# Reading a nanobody interface on a ParE-like toxin domain

The surface covered by this nanobody combined an exposed strand edge near the target's N terminus with two helices bearing both hydrophobic and charged side chains. The target was a bacterial ParE-like toxin domain-containing protein.

Target sequence: MHLEATQTFIRRYKKLPSDIQDRAKKALELLQSNPGHPSLGHKKMAGQRDIFDLRVSQNYRITYQKIGTTAYLRKIGTHNLLRYP

Starting nanobody: QVQLVESGGGSVQAGGSLRLSCAASGQTSSIYGYGWFRQAPGKEREGVAALNRSSGRTYYADSVKGRFTVSLDNAKNTVYLQMNSLKPEDTALYYCAAGDLPAIAFDDPEYYDYWGQGTQVTVSA

In silico complex, binder last:
């Protein structure tokens, strides 16, 4: 799976504590190499847009849209981001 | 940490070719993406080309597509930018950049954590 990031994702990621950034990198490495891994918490969100959330830690999530073999990273933040993924 | 050193810049007439090199050293196994940027006087820095280190997937700005080629020699940790059919508009300071986040934002400078010092390319009419 190929991973691409939006400007919104990059800006939010860069503002996070360094330990959360490190956990995000590890989660994204796993998504790229083994997208079916159960620790990712792969969950398609409600609706028909192929939007998924990805677990970074207990409190932090990444949302992405999958198109073909590419995941477009949309946002990273606390669990509340799931209201507007 | 990662260090990047560019070379291969210079002066050339329009229609000519140059090949830029960027030697990476340090913790290069952590690099996910390499990028080339350029900045002309009075202009903002712009993304030119990028390469995903693991997949070999490449990205190009529309203004250079078909003329420039980015490539990587993994054994030497050296990324190249082959620039053909050069135009005066290609005149700029060219920067090599690298990012370790496993996601490409090929033309966003904030994606890249490591930058070279730049090498000047001057294309005369």
């Amino acid at each position: 799976m190929h991973l691409e990031a939006t400007q919104t994702f990059i800006r939010r990621y860069k503002k996070l504590p360094s330990d959360i950034q490190d956990r995000a990198k590890k989660a994204l490495e796993l998504l790229q190499s083994n997208p079916g891994h159960p620790s990712l918490g792969h969950k398609k969100m409600a609706g028909q847009r192929d939007i998924f959330d990805l677990r970074v830690s207990q409190n932090y999530r990444i949302t992405y849209q999958k198109i073909g073999t590419t995941a477009y990273l949309r946002k990273i933040g606390t669990h509340n981001l799931l209201r507007y993924p | 940490q990662v260090q990047l050193v560019e070379s291969g810049g210079g002066s050339v007439q329009a229609g000519g070719s140059l090949r830029l090199s960027c030697a990476a050293s340090g913790q290069t196994s952590s690099i996910y993406g390499y990028g080339w940027f350029r900045q002309a006087p009075g202009k903002e820095r712009e993304g030119v080309a990028a390469l995903n280190r693991s997949s070999g997937r490449t990205y190009y700005a529309d203004s250079v597509k078909g003329r420039f080629t980015v490539s990587l020699d993994n054994a030497k940790n050296t990324v190249y930018l082959q620039m053909n059919s050069l135009k005066p508009e290609d005149t700029a300071l060219y920067y090599c950049a690298a990012g370790d986040l496993p996601a490409i934002a090929f033309d966003d400078p904030e994606y890249y954590d490591y930058w070279g010092q730049g090498t000047q390319v001057t294309v005369s009419a």

Nothing was measured at the bench: all structures and binding changes were computed. Numbering runs sequentially along each chain, not by an antibody scheme.

The binder's CDR3 ran along the target's strand and over its helices, CDR1 reached target Gln32, and CDR2 lay beside target His2 and Glu4. All mutations were in the binder, and each variant was built on and compared with the best design so far, called the reference.

## 1. Ser54Thr and Tyr111Arg

Ser54 in CDR2 grazed target Gln32, and Tyr111 in CDR3 rested on target Ile10. When both mutations were introduced, predicted binding weakened sharply. No reliable complex emerged. Arginine probably made a poor substitute for an aromatic ring against isoleucine, though the threonine may also have contributed.

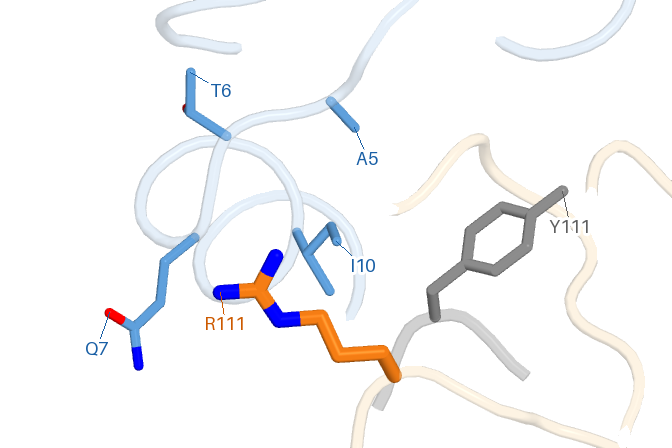
Tyr111Arg near target Gln7 and Ile10, with the old side chain gray, the new one orange and target residues blue. These views use one predicted model apiece and draw its polar contacts as dashes; the description keeps to bonds found in a majority of the models.

## 2. Ser55Ala and Asp100Pro

Ser55 in CDR2 brushed target His2, while Asp100 in CDR3 formed a salt bridge with target Lys25. Predicted affinity afterward stood below the reference's. Pro100 still touched Lys25 but could not pair with its charge, a plausible cost. The binder shifted: its Asn52 and Ser54 gained hydrogen bonds to the target's strand, while its Arg57 lost target His2 and Thr70.

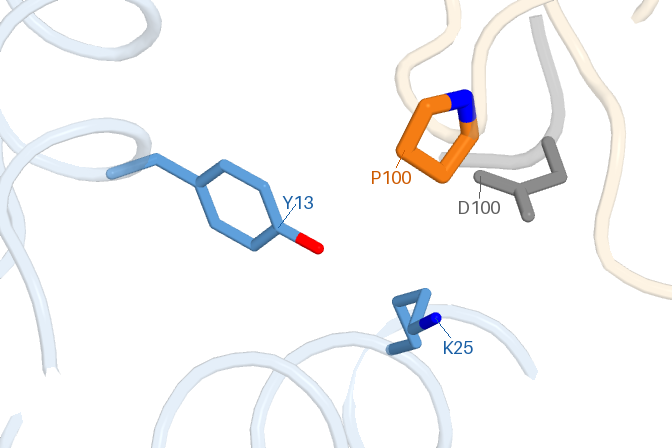
Asp100Pro beside target Tyr13 and Lys25.

## 3. Tyr34Phe and Phe106Trp

Neither Tyr34 in CDR1 nor Phe106 in CDR3 touched the target consistently. Given these mutations, the variant was expected to surpass the reference, and both were carried forward. The new rings made no steady target contact either. Binder Ser55 settled against target His2, while binder Arg57 left His2 and Thr70. The contacts did not explain the gain, though better internal support for the loops was a possibility.

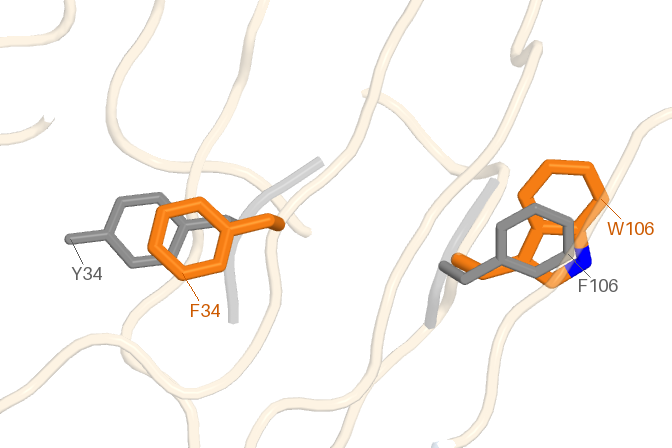
Tyr34Phe and Phe106Trp, with no target residue close enough to draw.

## 4. Ser55Asn and Ala103Tyr

Ser55 now leaned on target His2, and Ala103 in CDR3 nestled against target Leu3 and Leu73. With these mutations, computed affinity fell steeply. The binder found no dependable position, perhaps because tyrosine was too large for the alanine's niche.

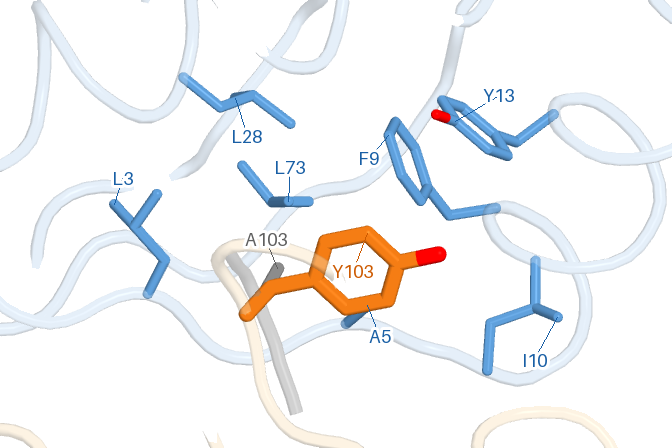
Ala103Tyr among target Leu3, Phe9, Leu28 and Leu73.

## 5. Tyr32Val and Leu101Thr

Tyr32 in CDR1 lay against target Gln32 and hydrogen-bonded to both it and the target's Leu3 backbone. Leu101 in CDR3 contacted target Tyr13. In this variant, predicted recognition was much poorer, with no convincing placement. Valine could not supply tyrosine's hydrogen bonds and threonine offered less hydrophobic surface, so either could have been responsible.

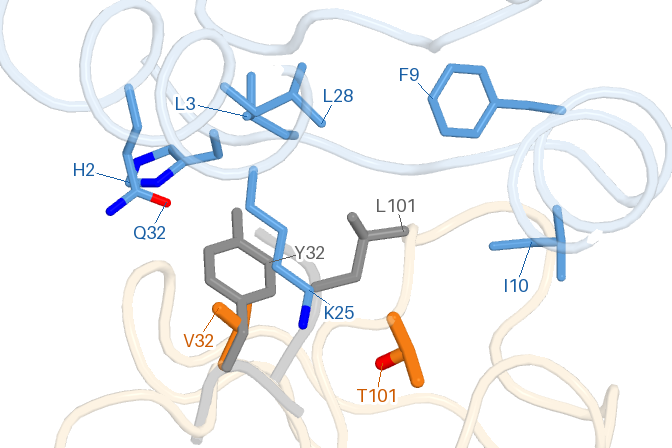
Leu101Thr and Tyr32Val overlaid on the reference pose near target Leu3, Leu28 and Gln32.

## 6. Tyr32Phe and Ile104Tyr

Tyr32 linked target Leu3 and Gln32. Ile104 in CDR3 paired its backbone with target Leu3 and Ala5 and touched target Glu4. Grafting in these mutations greatly loosened the modelled grip, leaving the arrangement uncertain. Phenylalanine lacked the hydrogen-bonding hydroxyl, and a ring at 104 may have disturbed the strand pairing.

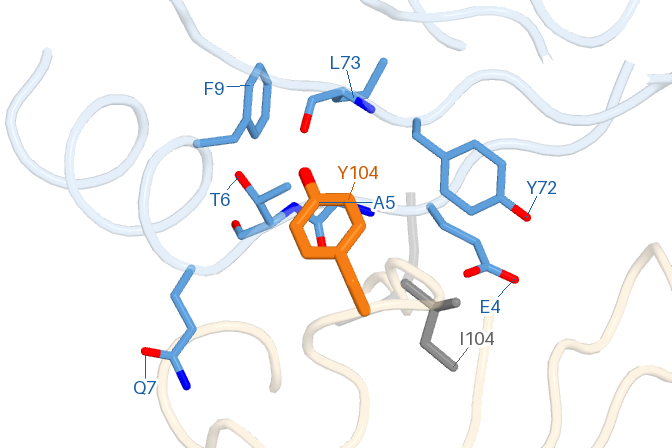
Ile104Tyr overlaid on the reference pose beside target Glu4 and Ala5.

## 7. Ser55His and Pro102Lys

Ser55 met target His2, and Pro102 in CDR3 sat against target Lys25, Leu28 and Glu29. When these were replaced, predicted binding became far weaker and no trustworthy complex formed. Lysine probably sacrificed proline's compact fit and rigidity while bringing positive charge near Lys25.

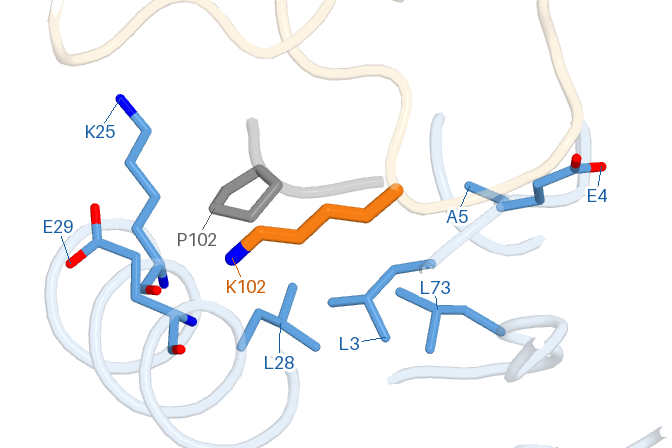
Pro102Lys overlaid on the reference pose near target Lys25, Leu28 and Glu29.

## 8. Tyr32Arg and Ala103Val

Tyr32 bonded to target Leu3 and Gln32, and Ala103 adjoined target Leu3 and Leu73. Computed affinity after these mutations stood far below the reference's, without a credible docking. Even valine may have crowded position 103, but losing the tyrosine could have sufficed.

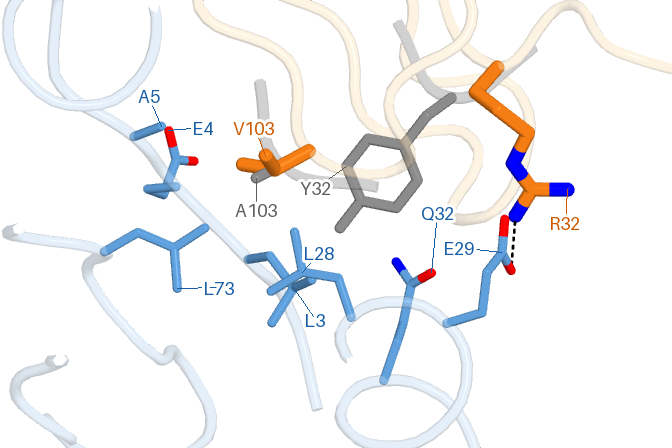
Ala103Val and Tyr32Arg near target Leu3, Gln32 and Leu73.

## 9. Tyr32Gly and Arg57Tyr

Tyr32 covered target Gln32, while Arg57 in CDR2 formed a salt bridge with target Glu4 in this reference. Given these mutations, the variant was expected to fall well short. Its placement was unresolved, plausibly because both a ring and a charge pair were removed along the target's strand.

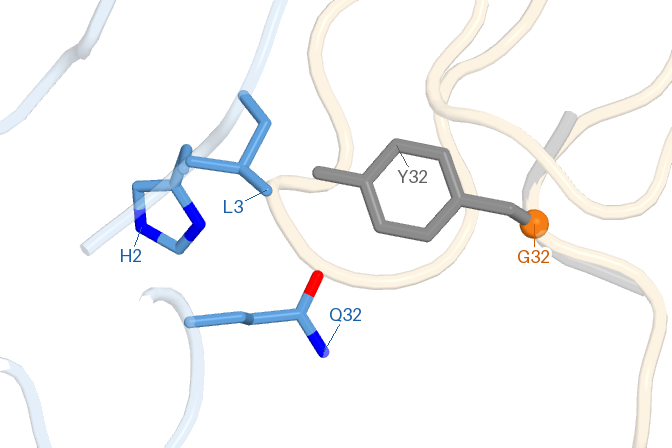
Tyr32Gly overlaid on the reference pose near target His2, Leu3 and Gln32.

## 10. Ser55Tyr and Glu110Ile

Ser55 touched target His2. Glu110 in CDR3 formed a salt bridge with target Arg11 and a backbone hydrogen bond to target Lys14. With these mutations, predicted affinity dropped heavily, and no clear binding mode remained. Isoleucine likely suited this basic patch poorly, and tyrosine may have crowded His2.

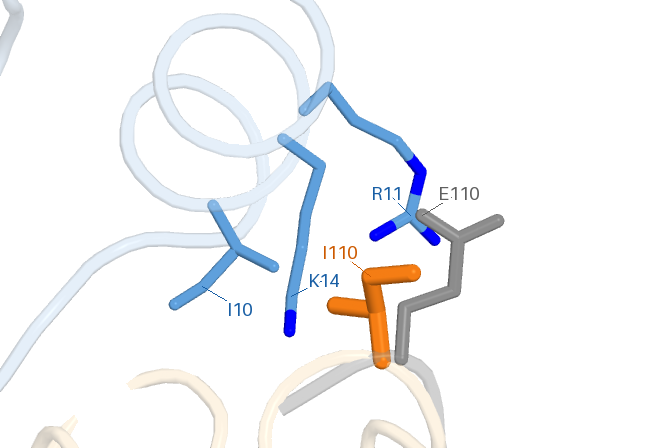
Glu110Ile overlaid on the reference pose beside target Ile10, Arg11 and Lys14.

## 11. Tyr32Trp and Ser54Thr

Tyr32 bridged target Leu3 and Gln32, and Ser54 skimmed target His2 and Gln32. In this variant, modelled recognition was far poorer and the orientation unreliable. Tryptophan was aromatic but probably could not reproduce tyrosine's hydrogen-bond geometry. Threonine's share again could not be separated.

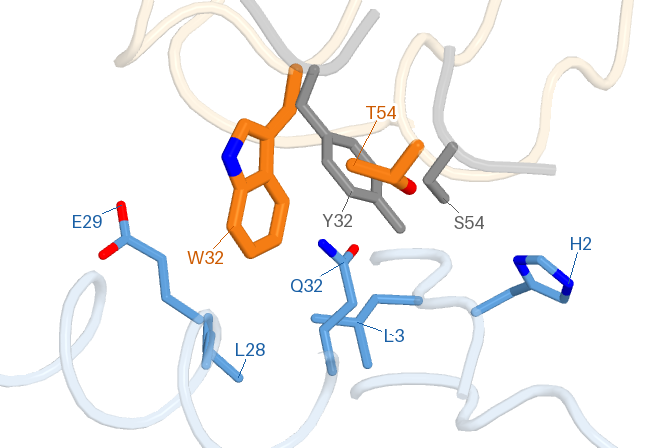
Tyr32Trp and Ser54Thr near target His2, Leu3 and Gln32.

## 12. Asp100Lys and Ile104Thr

Asp100 paired with target Lys25, and Ile104 ran alongside target Leu3, Glu4 and Ala5. Grafting in these mutations loosened the predicted grip considerably. Thr104 kept the backbone hydrogen bonds but lost the Glu4 packing, and Lys100 sat close to the like-charged Lys25. The binder shifted, losing contacts with target Gln32 and His2. Charge repulsion was a likely contributor.

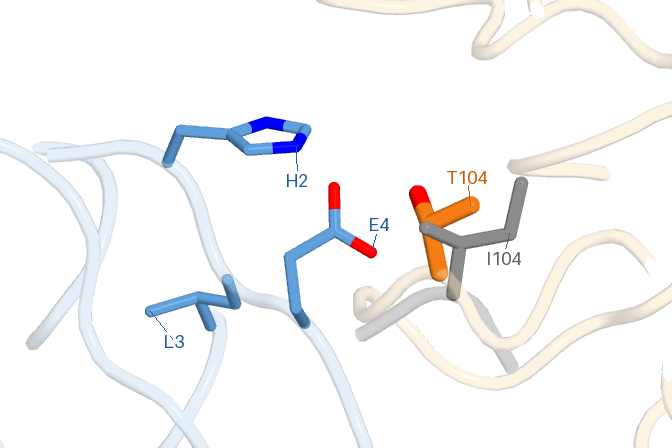
Ile104Thr beside target His2, Leu3 and Glu4.

## 13. Tyr32Val and Ser55Val

Tyr32 reached target Leu3 and Gln32, and Ser55 abutted target His2. When both became valine, computed binding weakened drastically, with no well-defined complex. Removing two hydroxyls probably left this polar corner poorly matched.

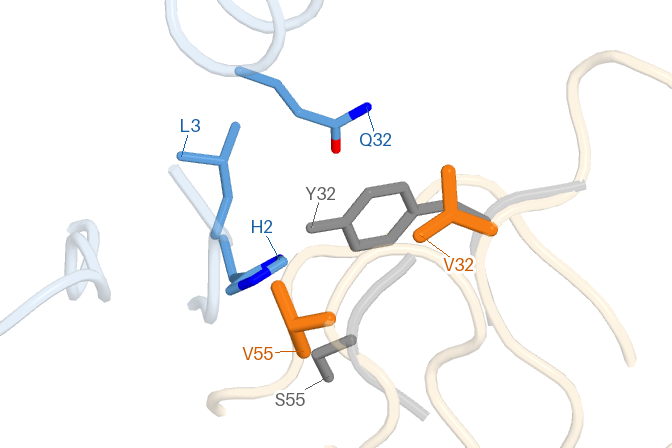
Tyr32Val and Ser55Val overlaid on the reference pose near target His2, Leu3 and Gln32.

## 14. Tyr32His and Asn52Val

Tyr32 hydrogen-bonded to target Leu3 and Gln32, while Asn52 in CDR2 only grazed that leucine. Predicted affinity afterward stood far below the reference's, and the docking was doubtful. Histidine could form hydrogen bonds but may have lacked tyrosine's reach.

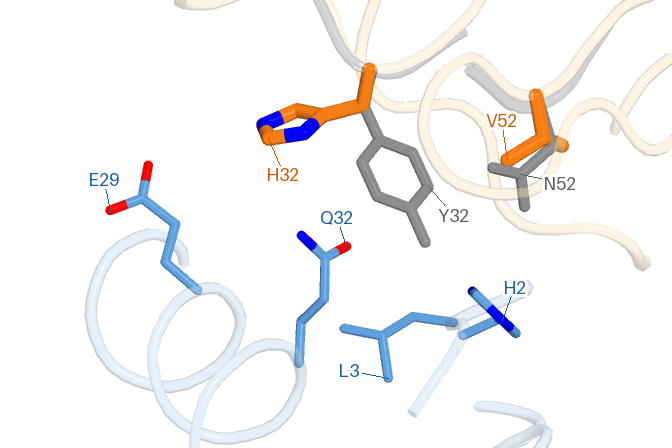
Tyr32His and Asn52Val overlaid on the reference pose near target Leu3 and Gln32.

## 15. Tyr32Gly and Ala103Met

Tyr32 held target Gln32, and Ala103 fitted against target Leu3 and Leu73. Given these mutations, the variant was expected to bind much less well. Gly32 made no steady contact, and Met103 met target Ile10 instead, suggesting it had outgrown the original niche. Binder Asn52 gained a hydrogen bond to target Glu4, but the salt bridge from binder Arg57 and the backbone bond from binder Glu110 disappeared.

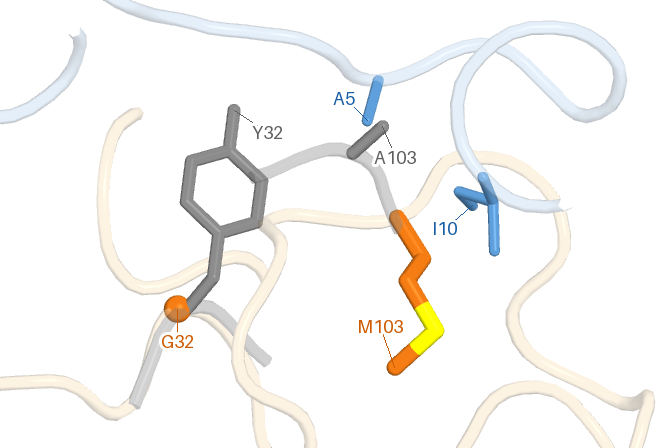
Ala103Met and Tyr32Gly near target Ala5 and Ile10, with the old binder overlaid on the new pose.

## 16. Tyr32Gly and Arg57Pro

Tyr32 engaged target Leu3 and Gln32, and Arg57 paired with target Glu4. With these mutations, modelled affinity plunged and no position was convincing. Neither replacement could make the original polar contacts, and proline may also have distorted CDR2.

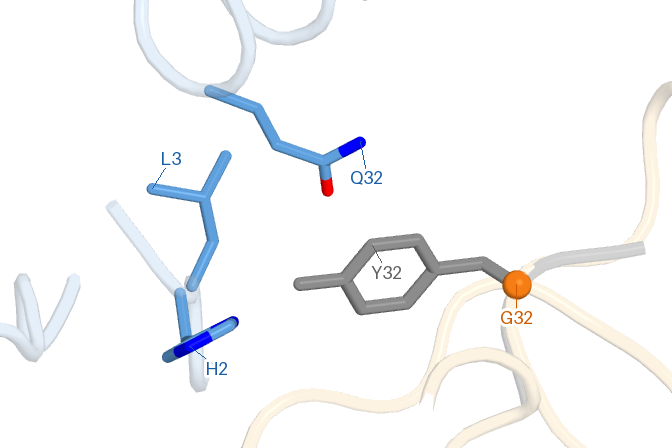
Tyr32Gly overlaid on the reference pose beside target His2, Leu3 and Gln32.

## 17. Ile104Thr and Tyr111Glu

Ile104 lined the target's strand at Glu4, and Tyr111 covered target Ile10. In this variant, predicted recognition was much worse, with no dependable pose. Threonine had preserved the backbone pairing in variant 12, which cast some suspicion on placing glutamate against the hydrophobic Ile10.

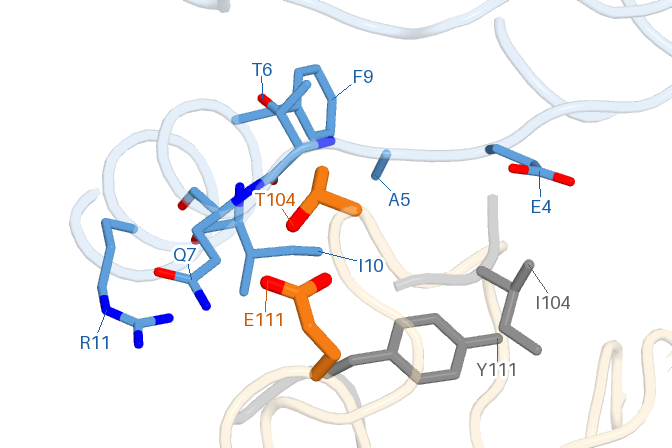
Ile104Thr and Tyr111Glu overlaid on the reference pose near target Glu4, Ala5 and Ile10.

## 18. Ser55Arg and Leu101Gly

Ser55 rested against target His2, and Leu101 against target Tyr13. Grafting in these mutations severely loosened the computed grip, leaving the complex undefined. Glycine probably cost both hydrophobic contact and loop stiffness, while arginine added bulk beside His2.

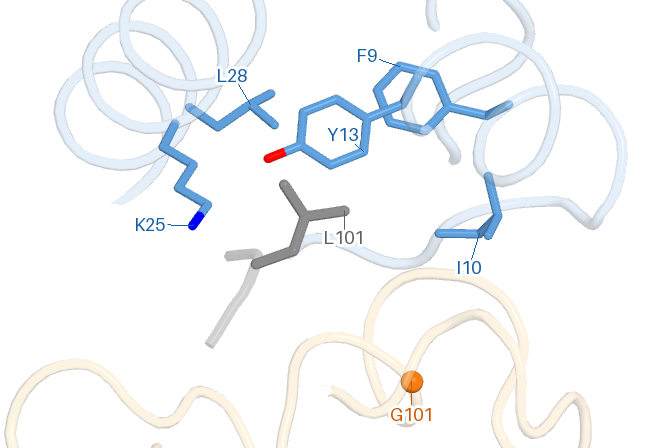
Leu101Gly overlaid on the reference pose near target Tyr13, Lys25 and Leu28.

## 19. Ser54Arg and Gly99Ser

Ser54 lightly touched target His2 and Gln32, and Gly99 in CDR3 had no steady target contact. When these mutations were introduced, predicted binding improved, and both were kept. Arg54 formed a salt bridge with target Glu29 and lay against target Gln32. Binder Pro102 gained a backbone hydrogen bond to Gln32, while binder Ser55 left His2. Arginine's reach and charge offered the simplest explanation, although Ser99, still without steady contact, might have stiffened CDR3.

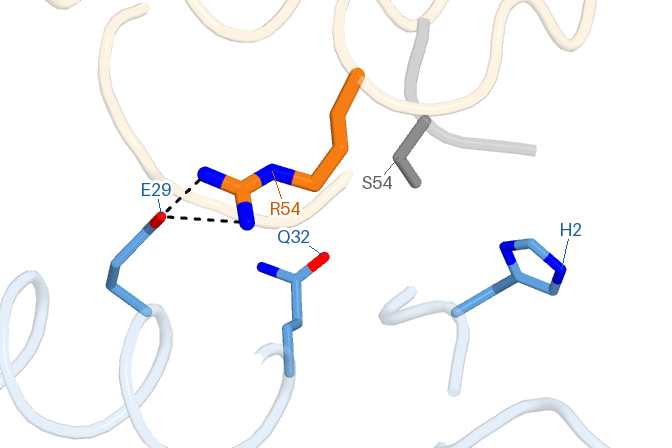
Ser54Arg near target His2, Glu29 and Gln32.

## What the predictions favor

The best design was variant 19, carrying Tyr34Phe, Ser54Arg, Gly99Ser and Phe106Trp. It was predicted to bind far better than the starting nanobody, with a confidently modelled interface.

Final sequence: QVQLVESGGGSVQAGGSLRLSCAASGQTSSIYGFGWFRQAPGKEREGVAALNRRSGRTYYADSVKGRFTVSLDNAKNTVYLQMNSLKPEDTALYYCAASDLPAIAWDDPEYYDYWGQGTQVTVSA

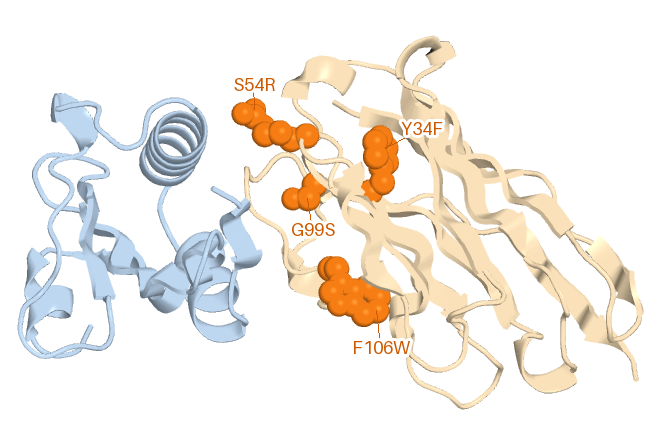
The final complex, with the target pale blue, the binder pale orange and side chains differing from the start as orange spheres.

Mutations always came in pairs, so individual preferences remain inferences. The predictions favored a CDR3 whose Ile104 paired with the backbone of target Leu3 and Ala5, flanked by small alanines at 103 and 105. Binder Leu101, Pro102 and Tyr111 supplied nonpolar surface against target Tyr13, Leu28 and Ile10, respectively. Binder Tyr32 offered target Gln32 both a ring and a hydroxyl, and every variant replacing it fared far worse.

Around that core, the predictions favored complementary charges: binder Asp100 and Asp113 facing target Lys25 and Lys14, and binder Arg54 and Arg57 facing target Glu29 and Glu4. They argued against replacing Tyr32, enlarging the binder's side chains at 55 or 103, trimming Leu101, putting charge against target Ile10, or setting a positive residue beside target Lys25.